Swapping residues in a minibinder for ribonuclease H

The target is a bacterial ribonuclease H, an enzyme that cuts the RNA strand of RNA–DNA hybrids. The site spans two of its helices, the loop between them and a neighbouring strand.

Target sequence: MLHIRAYIDGAAKGNPGYAGAGILLIDEKDNAELMRLSVPLGKQTNNIAEYSALIIALEKSLELGAERIDIFSDSQLLVRQMTGEYKIKNQAIAKIAMKAYNLLARFEKYGFKYIPREQNKIADHLASLAAAAQ

Starting minibinder, 84 residues: EELSEEEKLISIAARYFAALLMRERRGKDSYIDNKEVGEIAKKIYNEMSKEEKAEMKRLSKSGDYIKLSDFMKKVFEEYKKKQQ

Backbone model:
């Protein structure tokens, strides 16, 4: 049984601006790094970049055969929207969130956890690198 | 094996009900077991009226994810009232 901790971040140079996604996937069992990704996204808002990082993390975790995923994000908005605490009022975000829920449904179990930015430095760095590289 | 139209609609419902269940738990450690959510979604779907099922199907195809979300929240809340 593969249980992944996925650390995600999105970064944009402006809002909107050239954006990147940062993803770090860790095997919960032994704390081994499974994957890290720095993905350019083109011009995006900050929130779209955050959600894009979520989508990439979910897709890659399913490709690795994960049965459980815990998502760690320093975006309170993303976490509160995905956990139903905040209503999604933007159609573009609602569309991406639906895509995320479709992917989440393919796991046996999943969860979301807010973490402070100081605890998400690797994902932040990866996102910033992708944003800067455009 | 391809899912039936009904199974696809139940899966869509489960996606929205998962968020509503996380909200009810009021936890910073929001956690979902998809087997549990699937059973709840099937139960709620089976109790929906023919008119509600038709509206859900229409909204699921419309691409208006905000209206679909609002509709599913109303369905979930009505179900919870019946369960007291």
């Amino acid at each position: 049984m593969l249980h992944i901790r996925a650390y995600i971040d999105g970064a944009a140079k402006g809002n909107p601006g050239y954006a990147g996604a940062g993803i770090l996937l860790i095997d919960e069992k032994d704390n081994a790094e499974l994957m890290r990704l720095s993905v350019p996204l083109g011009k995006q808002t900050n929130n779209i970049a955050e959600y894009s990082a979520l989508i990439i993390a979910l897709e890659k975790s399913l490709e690795l055969g994960a049965e459980r995923i815990d998502i760690f994000s320093d975006s309170q908005l993303l976490v509160r929207q995905m956990t139903g605490e905040y209503k999604i009022k933007n159609q573009a975000i609602a569309k991406i969130a639906m895509k995320a829920y479709n992917l989440l449904a393919r796991f046996e179990k999943y969860g979301f956890k807010y973490i402070p930015r100081e605890q998400n430095k690797i994902a932040d760095h990866l996102a910033s690198l992708a944003a800067a590289a455009q | 094996e391809e899912l039936s139209e009904e199974e696809k609609l139940i899966s869509i419902a489960a996606r929205y009900f998962a968020a509503l269940l996380m909200r009810e738990r009021r936890g910073k450690d929001s956690y979902i077991d998809n087997k549990e959510v699937g059973e709840i979604a099937k139960k709620i779907y089976n109790e929906m009226s023919k008119e509600e099922k038709a509206e859900m199907k229409r909204l699921s195809k419309s691409g208006d994810y905000i209206k679909l979300s609002d509709f599913m929240k109303k369905v979930f809340e009505e179900y919870k009232k019946k369960q007291q």

At the start, the binder's first helix lies against target T83, M98 and Y101, the loop after it runs along target K109 and Y110, and its fourth helix meets the target from K87 to M98. Every structure and outcome here comes from computation, and none has been measured. Each mutant carries swaps in the binder and is compared with its parent, the best design so far. Residues belong to the binder unless marked as the target's.

1. What happens with R15→K, M22→N, R23→L and I32→K? Result: the mutant is predicted to bind far worse. In the parent, R15 lies against target M98 and Y101 and hydrogen-bonds to target N102, while M22 and I32 rest on target Y110. Making those last two polar may spoil a hydrophobic patch, but the mutant cannot be placed reliably enough to tell.

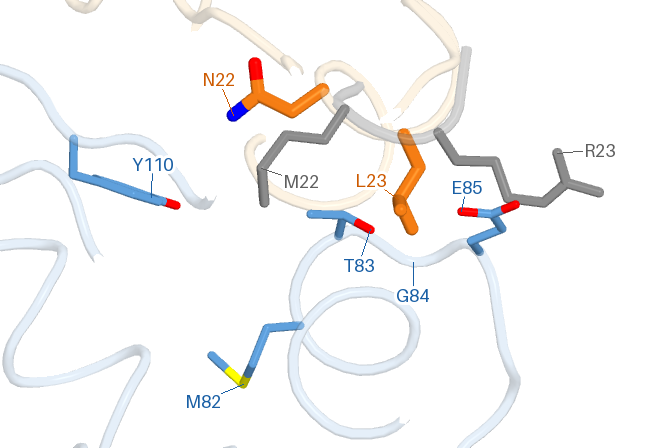
R23→L and M22→N, laid onto the parent's pose near target T83, G84 and Y110, with old side chains gray, new ones orange and target residues blue. Dashes in these pictures mark polar contacts in a single prediction; the discussion ignores those that don't recur across predictions.

2. How does the binder fare with R15→W, R23→T, D29→Y and I32→F? Result: a much weaker binder is expected. The swaps replace side chains that meet target N102, G84 and Y110, along with D29, which has no lasting contact. The new aromatic rings may be hard to accommodate, though no dependable model of the complex emerges.

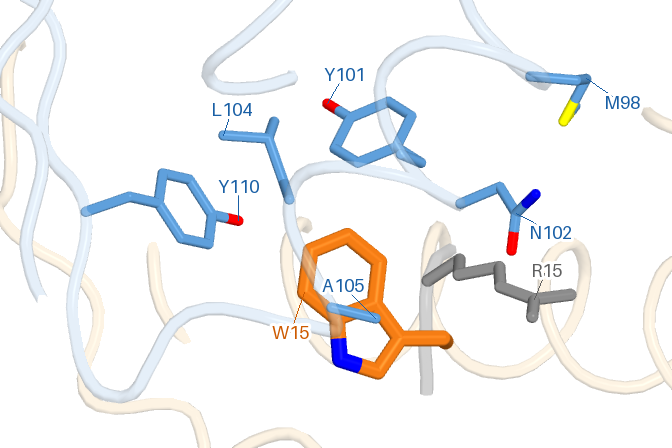
R15→W beside target M98, Y101 and N102.

3. What do A19→P and L20→A do in the first helix? Result: this mutant is predicted to bind better and becomes the parent. P19 rests on target Y101 as the alanine did, and position 20 has no steady contact before or after. Proline usually strains a helix, and the contacts do not explain the gain.

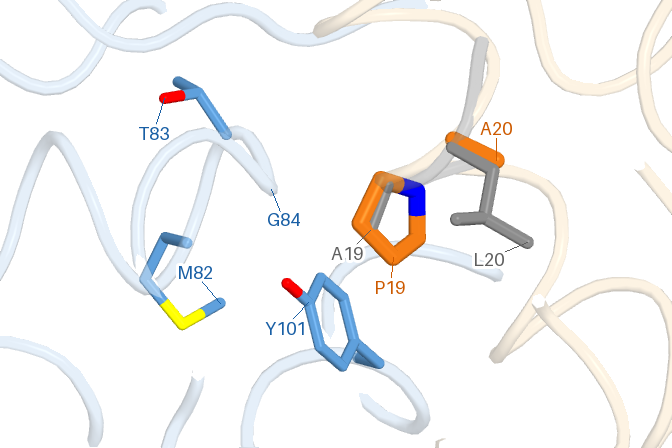
A19→P and L20→A near target T83 and Y101.

4. What follows from P19→Q, R26→Q, I32→M and D64→N? Result: the mutant is far inferior by the score. Q19 and M32 keep their positions' contacts, but Q26 loses the salt bridge to target E85, and N64 loses the hydrogen bond to target Q91, which bonds to the G63 backbone instead. The lost polar links may contribute, but no swap is tested alone.

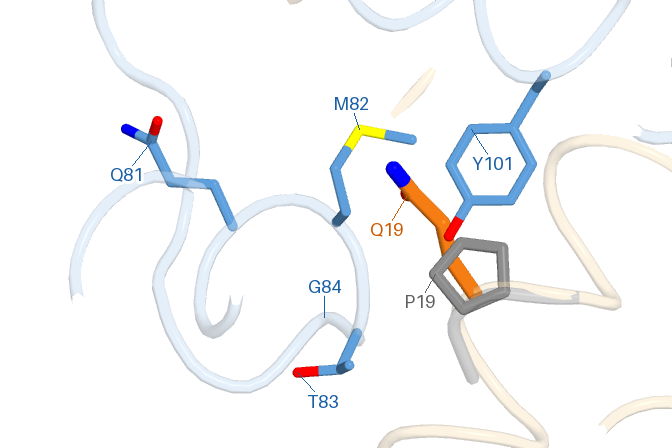
P19→Q near target M82, T83 and Y101.

5. How does the pair M22→Q and I66→V compare? Result: predicted binding is worse. Q22 stays on target T83 but leaves target Y110, and the shorter V66, in the fourth helix, keeps target K89 and Q91 but no longer reaches target N90. The cost cannot be assigned to either swap.

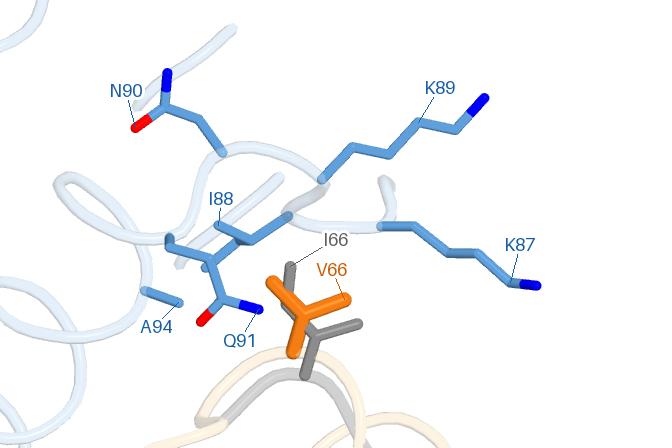
I66→V beside target K89, N90 and Q91.

6. What about M22→L with Y65→R? Result: the mutant is expected to be a weaker binder. L22, though hydrophobic, also misses target Y110. In the fourth helix, R65 stays against target A94 and K95 but gives up target M98 and the backbone hydrogen bond to target Q91. An aromatic ring probably suits that largely nonpolar surface better than a charged chain.

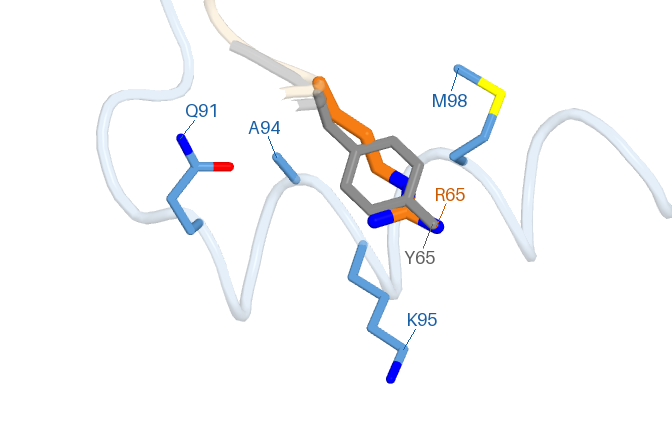
Y65→R beside target Q91, A94, K95 and M98.

7. Where do Y16→M, A18→M, Y31→Q and D64→L lead? Result: binding is predicted to be far worse. In the parent, Y16 contacts target M98, A18 grazes target Y110, Y31 lies along target R68 and K109, and D64 hydrogen-bonds to target Q91. The mutant's placement is uncertain, so which change matters most is unknown.

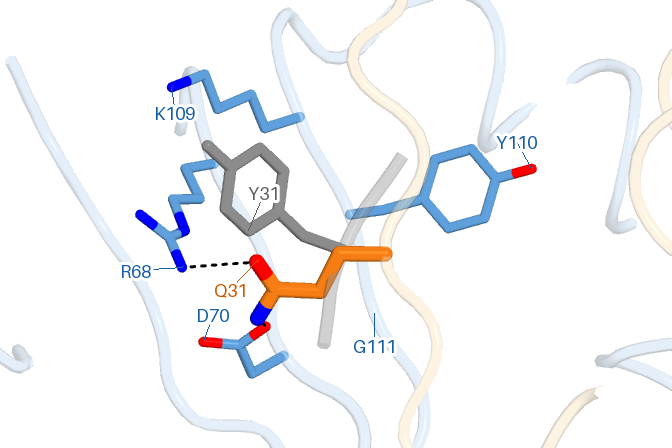
Y31→Q near target R68, D70 and K109.

8. What is the effect of A18→Y and D33→Q? Result: by the score, this mutant is greatly inferior. A18 sits just within reach of target Y110, and D33 lies against target K109. A ring at 18 could crowd the interface, and Q33 removes a negative charge beside a lysine, but there is no trustworthy structure to check either idea.

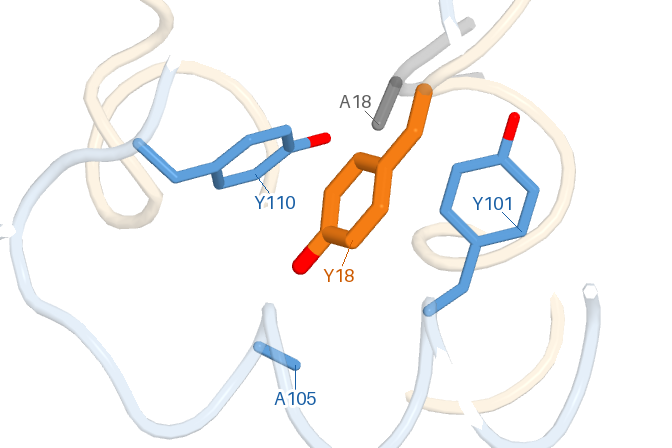
A18→Y near target Y101, A105 and Y110.

9. How do A18→E and I32→W perform? Result: the mutant is expected to be a much weaker binder. E18 reaches target Y101 and hydrogen-bonds to target Y110, and W32 keeps the isoleucine's contacts, but D33 loses target K109. Partly burying a charge and adding bulk may cost more than the new contacts return.

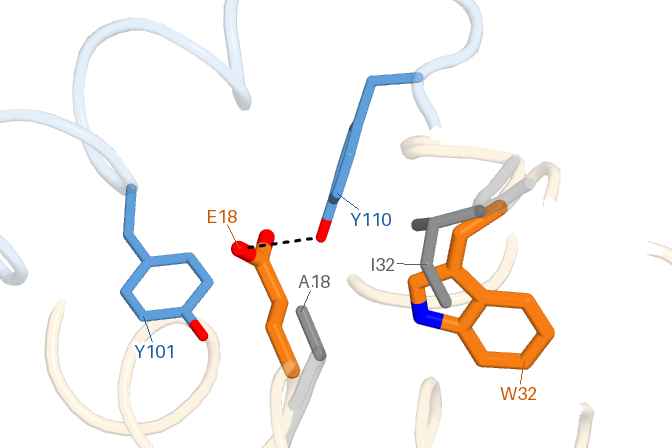
I32→W and A18→E beside target Y101 and Y110.

10. What comes of R26→G with I66→V? Result: a stronger binder is expected, and it becomes the parent. G26 gives up the salt bridge to target E85, V66 again loses target N90, and Y31 leaves target R68. These losses do not explain the gain, although glycine may let the loop relax. Evidently V66, also present in mutant 5, can be tolerated.

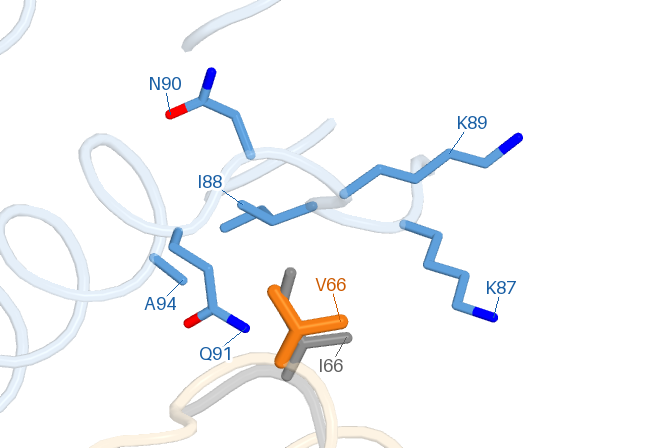
I66→V near target K89, N90 and Q91.

11. What happens with M22→Q, S30→V, K73→H and E77→D? Result: the mutant is superior by the score, and all four swaps carry forward. Q22 again leaves target Y110, so that contact appears dispensable here. V30 and H73 only brush the target, and D77 has no steady contact. The gain may be indirect: R23 now hydrogen-bonds to the backbone of target G84, D29 pairs backbones with target F112, and the V66 backbone bonds to target Q91.

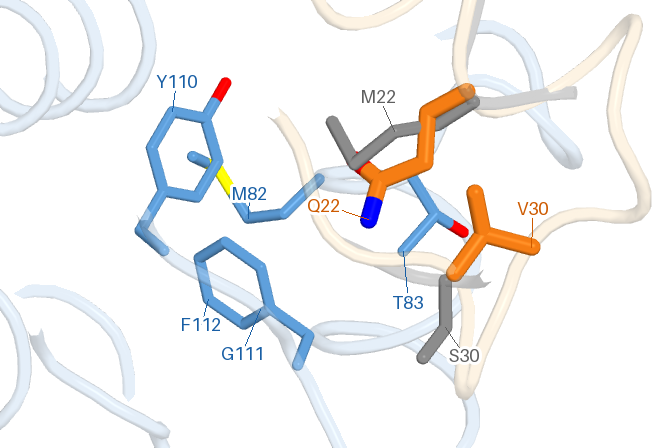
M22→Q and S30→V near target T83, Y110, G111 and F112.

12. How does the binder respond to R23→K and N34→Y? Result: it is predicted to bind far worse. K23 keeps the backbone pairing with target T83 but drops the hydrogen bond to target G84. In the second helix, Y34 contacts target A105 and Y110 but loses the asparagine's bonds to the backbone of target L104 and F107. A small amide probably fits that exposed backbone as a ring cannot.

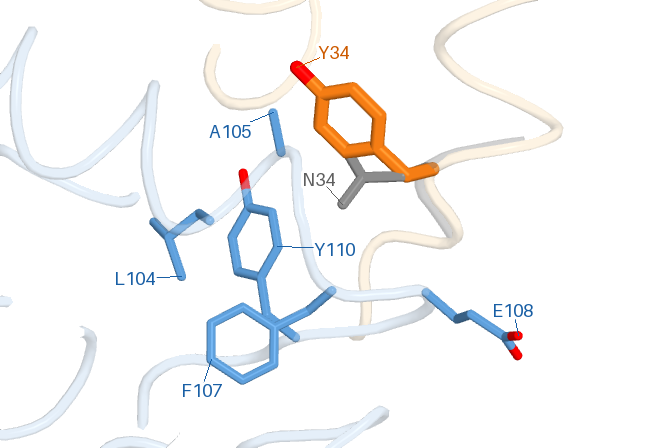
N34→Y beside target L104, A105, F107 and Y110.

13. What do K28→D, D29→G and I40→L bring? Result: predicted binding is better, making this the new parent. D28 keeps its backbone bond to target E85, settles against target V79 and K113, and hydrogen-bonds to the backbone of target Y114. G29 preserves the pairing with target F112, and L40 makes no steady contact. A short acid near a target lysine plausibly helps, though the three swaps are not separated.

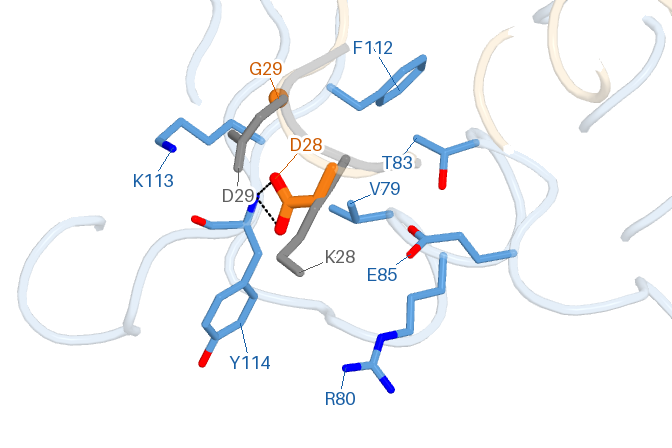
K28→D and D29→G near target V79, E85, F112, K113 and Y114.

14. What if the swaps are Q22→R, D28→R and D33→E? Result: a far weaker binder is expected. R22 adds a hydrogen bond to the backbone of target Y110, while R28 and E33 form salt bridges with target E85 and K109, respectively. However, R28 loses target K113 and Y114 and brings its positive charge close to target R80, which may outweigh those additions.

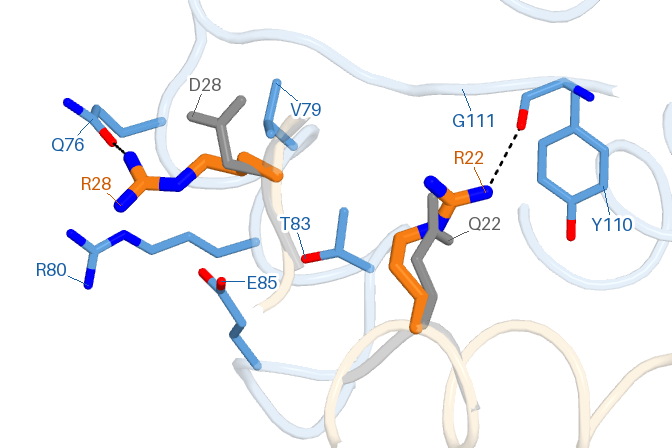
D28→R and Q22→R near target V79, R80, E85 and Y110.

15. How do K8→Q and M56→L affect the design? Result: the mutant is predicted to bind about as well as the parent, which is kept. These positions, in the first and third helices, hold no steady contact with the target before or after, consistent with the unchanged outcome.

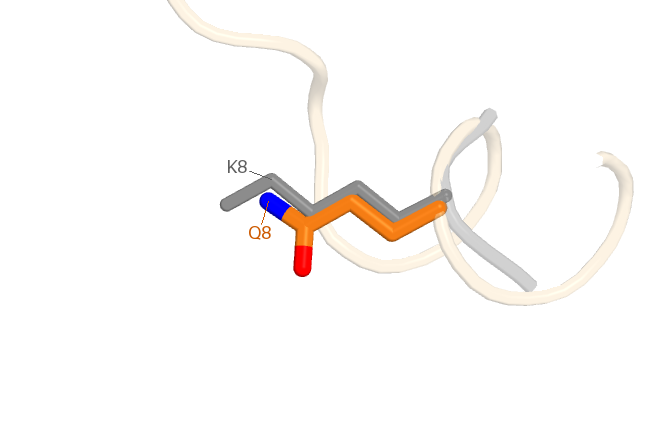
K8→Q, with no target residue close enough to be drawn.

16. What about V30→F together with Y65→Q? Result: the mutant is inferior by the score. F30 still only skims the target strand. Q65 keeps target Q91 and A94 but loses target K95 and M98, again suggesting that the tyrosine ring is useful. Elsewhere, R23 leaves target E85, and V66 loses its backbone bond to target Q91.

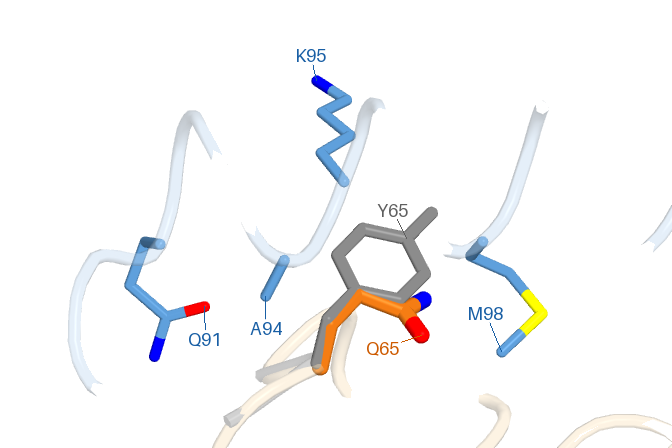
Y65→Q beside target Q91, A94, K95 and M98.

17. Where do G26→A, I32→D and Y65→R take the binder? Result: it is predicted to bind much worse. G26 only grazes target E85, but the other swaps put charges where I32 meets target Y110 and Y65 meets target M98. Those surfaces probably prefer nonpolar partners, though the mutant has no reliable bound arrangement to inspect.

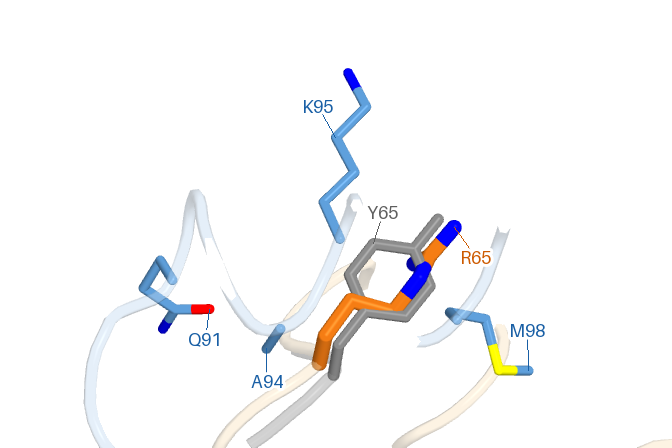
Y65→R near target A94, K95 and M98.

18. What is the outcome of R15→W and D28→L? Result: this mutant is far inferior by the score. W15 still covers target M98 and Y101 but loses target A105 and the hydrogen bond to target N102, while L28 retains only target V79. Nearby, Y16, R23 and G29 lose their links to target M98, E85 and F112, respectively. Hydrophobic bulk seems a poor substitute for these polar side chains.

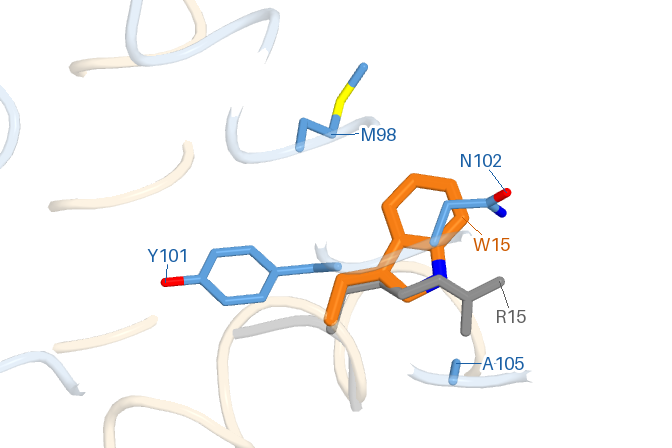
R15→W beside target M98, Y101, N102 and A105.

19. How do R23→E, D28→S and D70→W fare? Result: the mutant is expected to be a weaker binder. E23 loses the hydrogen bond to target G84 and the contact with target E85, perhaps through charge repulsion. S28 keeps the aspartate's hydrogen bonds but leaves target V79 and K113. W70 gains contact with target K87 and K89 and bonds to the backbone of target I88, apparently without making up the difference.

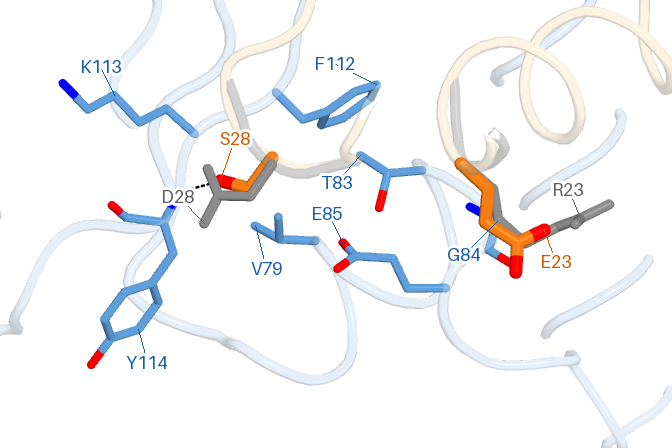
D28→S and R23→E near target V79, G84, E85, K113 and Y114.

The best design overall is mutant 13, which accumulates the swaps of mutants 3, 10, 11 and 13. It is predicted to bind far better than the start, and its interface is modelled with confidence.

Final sequence: EELSEEEKLISIAARYFAPALQRERGGDGVYIDNKEVGELAKKIYNEMSKEEKAEMKRLSKSGDYVKLSDFMHKVFDEYKKKQQ

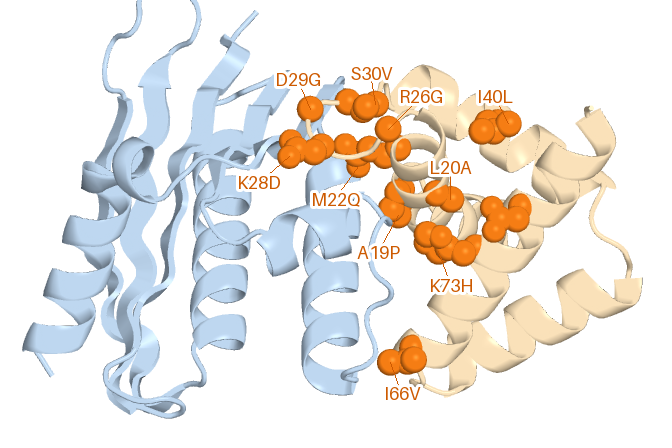
The whole final complex, with the target pale blue, the binder pale orange and side chains that differ from the start as orange spheres.

In the first helix, the predictions favor arginine at 15, spanning target M98 and Y101 and bonding to target N102, and arginine at 23 against target G84 and E85. Between them, they favor a small alanine at 18 and accept proline at 19. In the loop, they favor aspartate at 28 beside target K113 and Y114, backbone pairing from 29 and 32 to the target strand, and isoleucine at 32 on target Y110, with glycine accepted at 26 and 29. Asparagine at 34 bonds to exposed target backbone, while D64, an aromatic Y65 and a small hydrophobic V66 hold the region from target K89 to M98.

The predictions disfavor larger residues at 18, charge or extra bulk at 32, arginine or leucine at 28, and the replacement of R15, R23, N34 or Y65. Because every mutant combines swaps, these preferences are inferences. Together they favor keeping the hydrogen bonds to the target's backbone over trading them for new salt bridges or larger rings.